The target was a DUF4920 domain-containing protein from Bacteroidota.

Target sequence: MKKIGSIALLALFFASCASTDQMGGSGSEDLGKSYGPIKVDPSKAISVESMLKKYEGKSGEMEVTFEGNLSEVCSKAGCWVNVDKGNGETFMVRFKDHFTIPPDTKVNTGAYLHGVLFRDTISVEMLRHFAEDAGKSPAEIEKITEPKYELGFTADGITLKK

Starting minibinder sequence: GPLTSMDRLEIMAEEDEAYLEANFAGTELGRRALRIIRRIRELYAILNRLRSPEQRRRYEELIMRTYSYFNKVEDEVMEEAARAAQ

Backbone model:
């Protein structure tokens, strides 16, 4: 075995380390525009799956930076998005102090978001209104007796991926 | 002051209701969309009377969730109309 191979391995190791360190801010080449009062730090972002696992069993607000895909964008005013949980379900992100993103942002755009995750409650009264509006029968509506708990997120920063 | 995104959304809810009433009130799906947008306007009427920041925030969230549901029904209305035109 030639000693040149050992030196080459050492040089590749140093170059790899330097490149990895400089690229530690994942998604920096992916970054499009940022919105909201807080500039999101992509290097702090965790996956939606990891975020939801960390929030499991918690109550109250959890401050977090996460990376996710926008399954819906408010096409009217850009005032909320829905984010894919990875299981076919979504959760709603609203924007602190009513900042907006472009209403024509494409569905499935990736994004980095900073803000607070929380558990939202939809009252029995509102669930019954939704069922009535959907055309459900009185018998179906009477079966709605428990509030529904859903995830909510209030973002103070979002950076769209290109 | 300038209009917030929630103020703009309220204006658009008024426009959405008028559009659906004029064009889609004759279908079951259109009438469902109308019930939902009218619910959104009822929630705005409540929001506009509330003073507590926390209660206002809760109603803004209800409005946003209801509007997200409305958008899905509106898409179905537009798809139904597109199929009928074929």

All structures and outcomes were computed predictions, with no confirmation by experiment.

The first design made the substitution Y67->N in the binder's third helix, where tyrosine lay against target K76 and W80. When it was modeled, the complex was greatly destabilized relative to the parent, the best design so far. No reliable binding arrangement emerged, and asparagine was probably too small and polar to replace the ring.

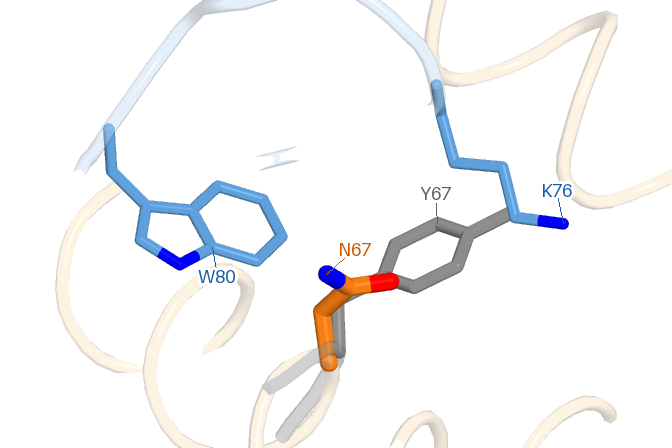
Y67->N is overlaid on the parent's pose near target K76 and W80, with the old side chain gray, the new one orange and target residues blue. In every panel, a dashed line is a polar contact in that particular model; the text goes by what most predictions agree on, which may be fewer bonds.

L43->E replaced a second-helix leucine that touched target M126. With this substitution, the design ranked below the parent in predicted binding. Glutamate only grazed M126, suggesting that a charged group was a poor partner for the nonpolar methionine.

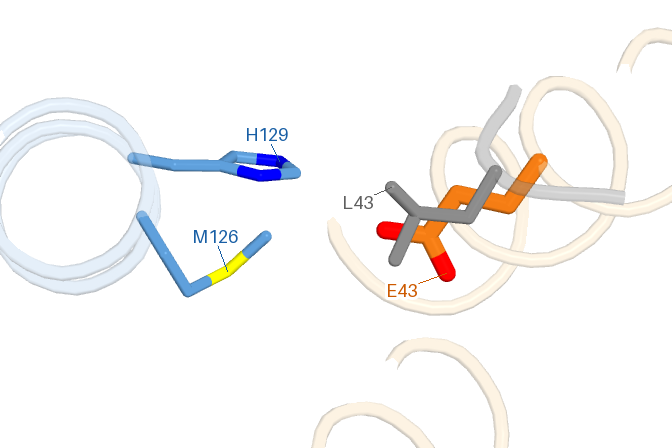
L43->E is shown beside target M126 and H129.

In the first helix, D16->L replaced an aspartate that formed a salt bridge with target K76. The computed interaction was essentially undisturbed. Leucine rested against the same lysine, so nonpolar contact may have offset the lost charge pair. The parent was kept.

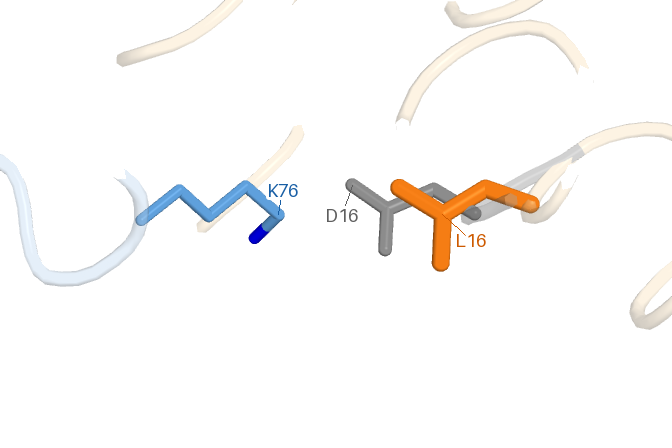
D16->L is shown beside target K76.

The next design combined L9->I and S68->F. Binder L9 touched target K76, while binder S68 hydrogen-bonded to target E72 and N82 and met W80. The variant was predicted to be far less able to bind. It could not be placed with confidence; phenylalanine may have crowded a small polar site, although neither substitution was tested alone.

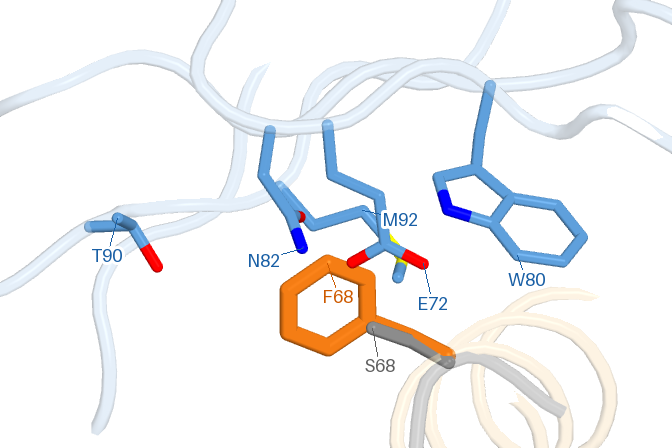
S68->F is overlaid on the parent's pose among target E72, W80 and N82.

E60->L replaced a third-helix glutamate that touched and hydrogen-bonded to target H98. When it was modeled, the complex was strongly destabilized. No dependable pose remained, which suggested that this parent relied on a polar contact that leucine could not supply.

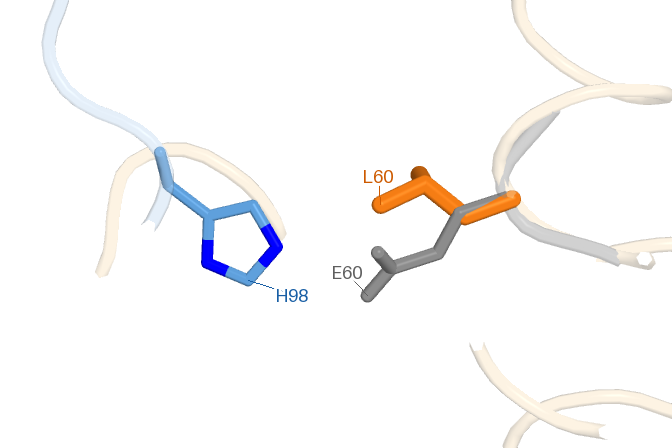
E60->L is overlaid on the parent's pose beside target H98.

L62->Y and T66->S changed third-helix residues that touched target M126 and F130, respectively. With both, the design ranked far above the parent in predicted binding and became the new parent. Binder Y62 spanned target M126 and F130, while S66 only brushed target F130 and D133. The larger ring plausibly covered this nonpolar patch better, with serine making room, but their contributions were not separated.

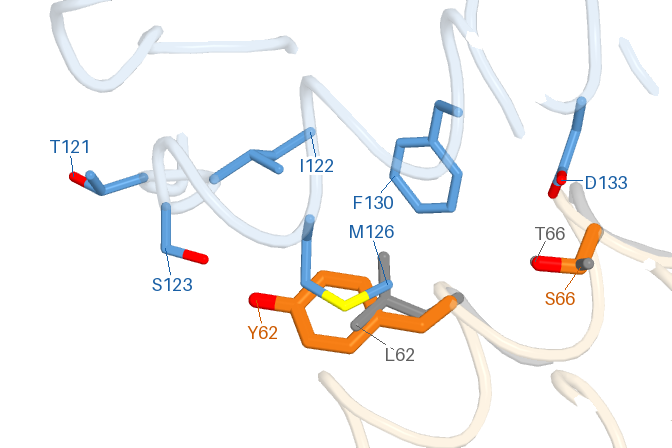
L62->Y and T66->S are shown near target M126, F130 and D133, with the old binder overlaid on the new pose.

R35->K and L43->V altered the second helix, where the arginine formed a salt bridge with target E132 and the leucine met target M126. Due to the pair, the modeled interaction was severely undermined. Lysine scarcely reached E132, and valine held no lasting contact. Both shorter side chains apparently lacked reach, and either could have caused the decline.

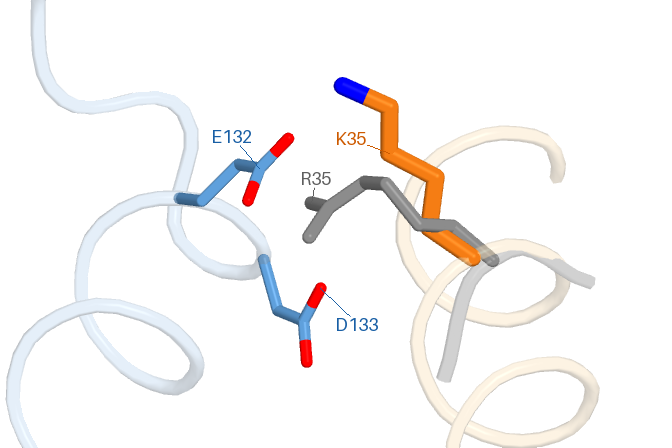
R35->K is shown with target E132 and D133.

A82->H changed a residue near the binder's C-terminus that had no persistent target contact. The variant was expected to be about as able to bind as the parent, which was retained. Histidine likewise found no stable partner, consistent with a position outside the interface.

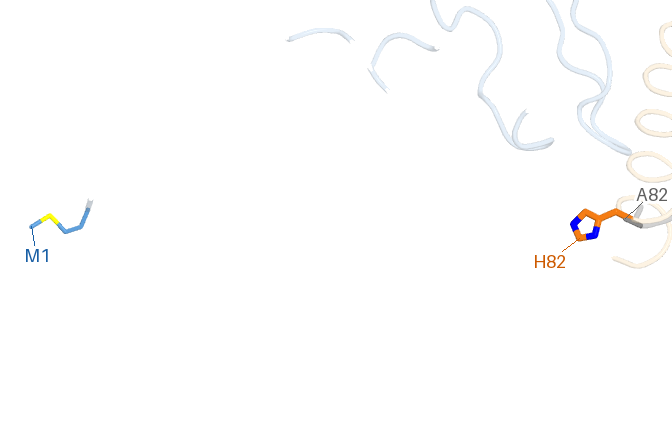
A82->H is shown with target M1.

Another design joined L9->A and R35->L. Binder L9 nestled against target K76, A77 and C79, and binder R35 paired with target E132. When the two were modeled, the complex was greatly destabilized. Alanine lost hold of the target loop, while leucine touched E132 without complementing its charge. Lost packing, the lost salt bridge or both could have been responsible.

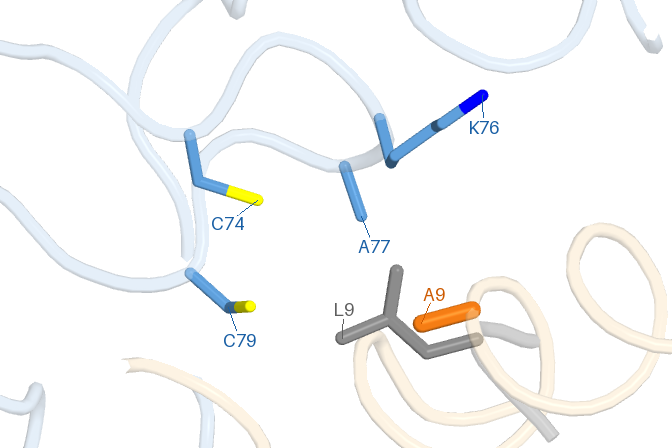
L9->A is shown near target K76, A77 and C79.

E60->L was then made in the parent carrying Y62 and S66, where the glutamate formed a salt bridge with target R94 as well as its hydrogen bond to target H98. With leucine, the design ranked far below the parent in predicted binding. The side chain still touched H98 but made neither polar interaction, and that contact was apparently insufficient compensation.

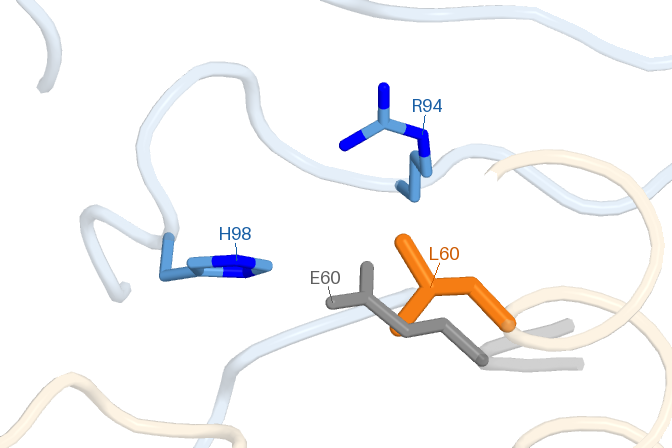
E60->L is shown with target R94 and H98.

Y69->K and M78->F came together in the third helix. The tyrosine lay against target F130, D133 and A134, and the methionine against target I4. The predicted interaction was largely undisturbed, and neither substitution was kept. Lysine retained only the F130 contact and phenylalanine had no regular partner, suggesting that the lost contacts mattered little, unless opposing effects canceled.

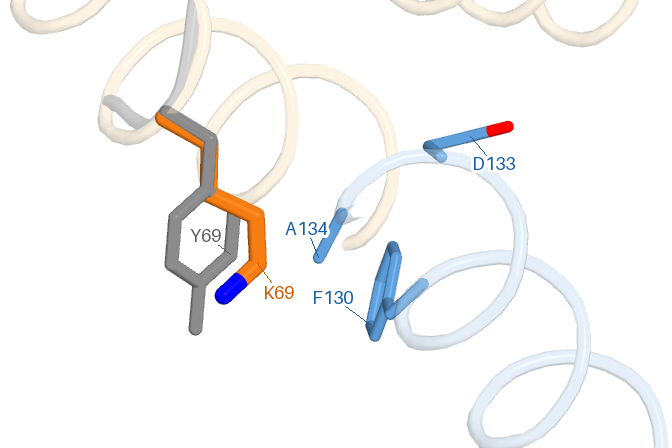
Y69->K is shown beside target F130, D133 and A134.

R35->L and R58->Y replaced binder arginines that formed salt bridges with target E132 and D120, respectively. This variant was predicted to leave the binder much less able to bind. Leucine disengaged, whereas tyrosine hydrogen-bonded to target S123 and E125 and touched M126. The binder's first helix also lost contacts with target A77, C79 and H98. The new bonds probably failed to repay these losses, though neither substitution could be singled out.

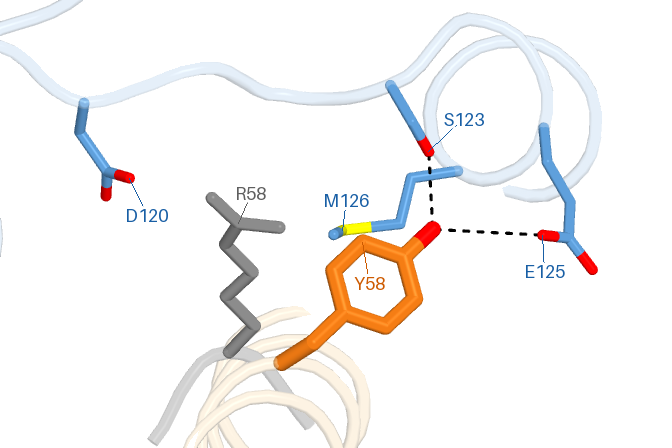
R58->Y is shown among target D120, S123, E125 and M126.

R57->A was paired with A81->M. Binder R57 lay against target R94 and F118 and formed a salt bridge with target D120, while A81 had no consistent partner. When the pair was modeled, the complex was sharply destabilized. Binder A57 offered only a backbone hydrogen bond to target R94, and M81 remained unengaged. Removal of the arginine was the likelier cause, although it was not isolated.

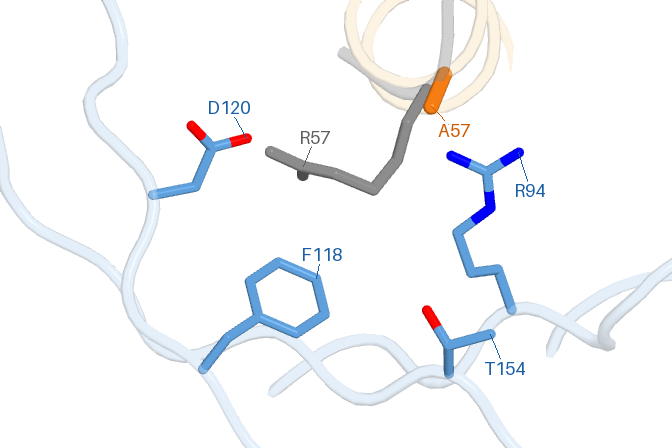
R57->A is shown near target R94, F118 and D120.

E61->F replaced a third-helix glutamate that touched target R94 and sat near the similarly charged target D120. With phenylalanine, the design ranked above the parent in predicted binding and was carried forward. The ring settled against target M92 and I122. It probably helped by removing charge repulsion and covering nonpolar surface.

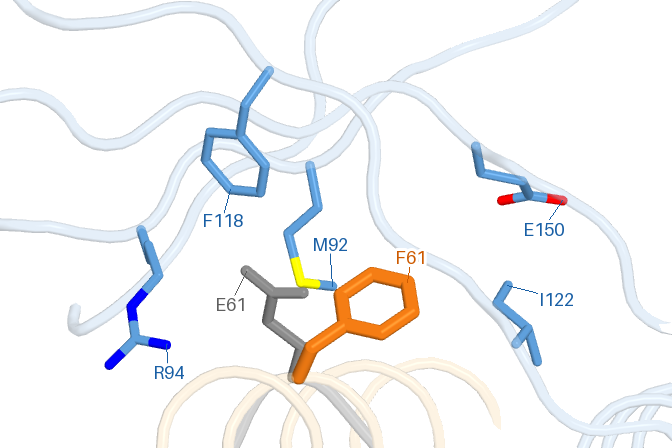
Binder E61->F is shown among target M92, R94 and I122.

In this parent, E60->M replaced a glutamate that formed a salt bridge with target R94 but no longer rested on target H98. The computed interaction was essentially undisturbed, and the parent stayed. Methionine lay along R94. Its flexible chain may have fitted better than leucine, or the neighboring F61 may have made the glutamate less important; the differing parents left this unresolved.

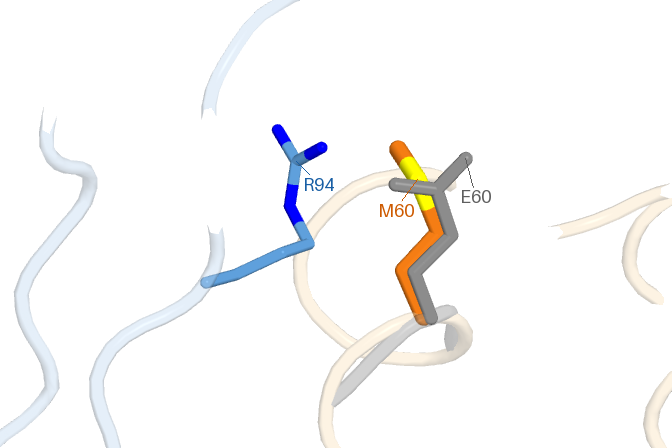
E60->M is shown beside target R94, with the old binder overlaid on the new pose.

N71->F changed a third-helix asparagine that touched target K76. The variant was expected to bind about as well as the parent and was not adopted. Phenylalanine reached target C74 and W80 as well as K76, so the broader contact did not explain the unchanged result.

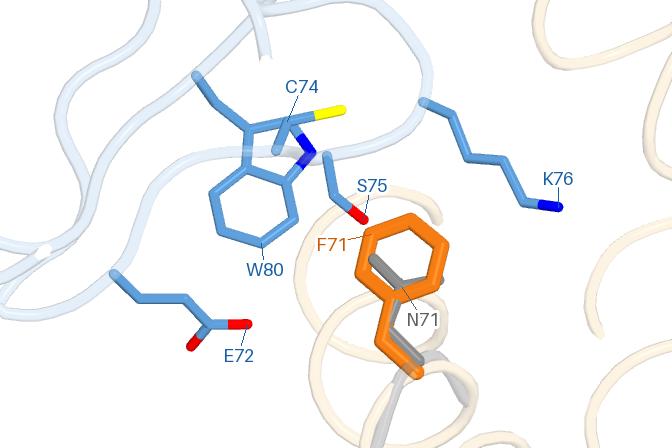
N71->F is shown near target C74, K76 and W80.

Y69->F removed the hydroxyl from the binder ring that lay against target F130, D133 and A134. When it was modeled, the complex was practically unaffected, and the parent was retained. Phenylalanine preserved those contacts, implying that the hydroxyl contributed little.

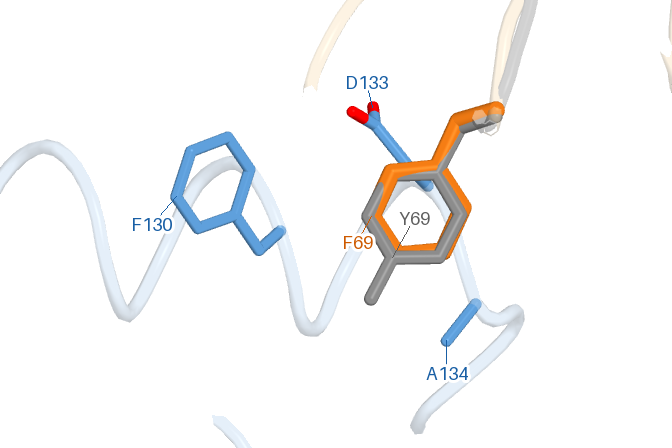
Y69->F is shown beside target F130, D133 and A134.

The best design overall carried E61->F, L62->Y and T66->S. It ranked far above the starting binder in predicted binding, with a confidently modeled interface.

Final sequence: GPLTSMDRLEIMAEEDEAYLEANFAGTELGRRALRIIRRIRELYAILNRLRSPEQRRRYEFYIMRSYSYFNKVEDEVMEEAARAAQ

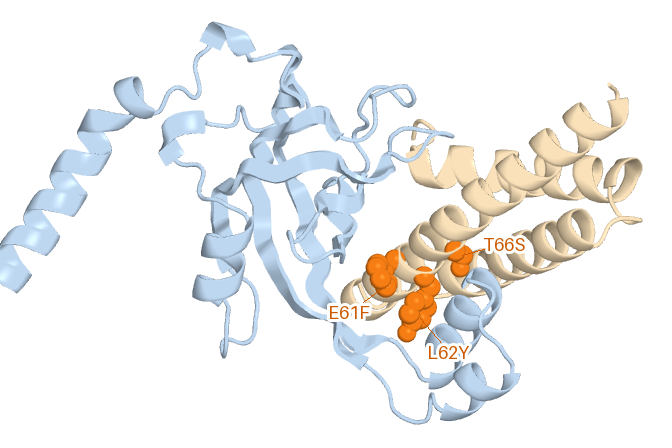
The final complex is shown with the target pale blue, the binder pale orange, and E61->F, L62->Y and T66->S as orange spheres.

The predictions favored a binder whose third helix presented aromatic rings to the target's nonpolar surface: phenylalanine at 61 against target M92 and I122, and tyrosine at 62, accompanied by a small serine at 66, against target M126 and F130. They also favored keeping binder Y67 by target K76 and binder L43 on target M126. Evidence from paired substitutions, and therefore less certain, supported leucine at binder position 9, a small polar residue at 68, and arginines at 35, 57 and 58 near target E132 and D120.

Binder position 60 suited glutamate beside target R94, with methionine tolerated in the presence of F61. Positions 16, 69, 71, 78 and 82 accepted the substitutions tried without predicted gain. The models disfavored leucine at 60, a short polar side chain at 67, and negative charge facing target M126 or close to target D120.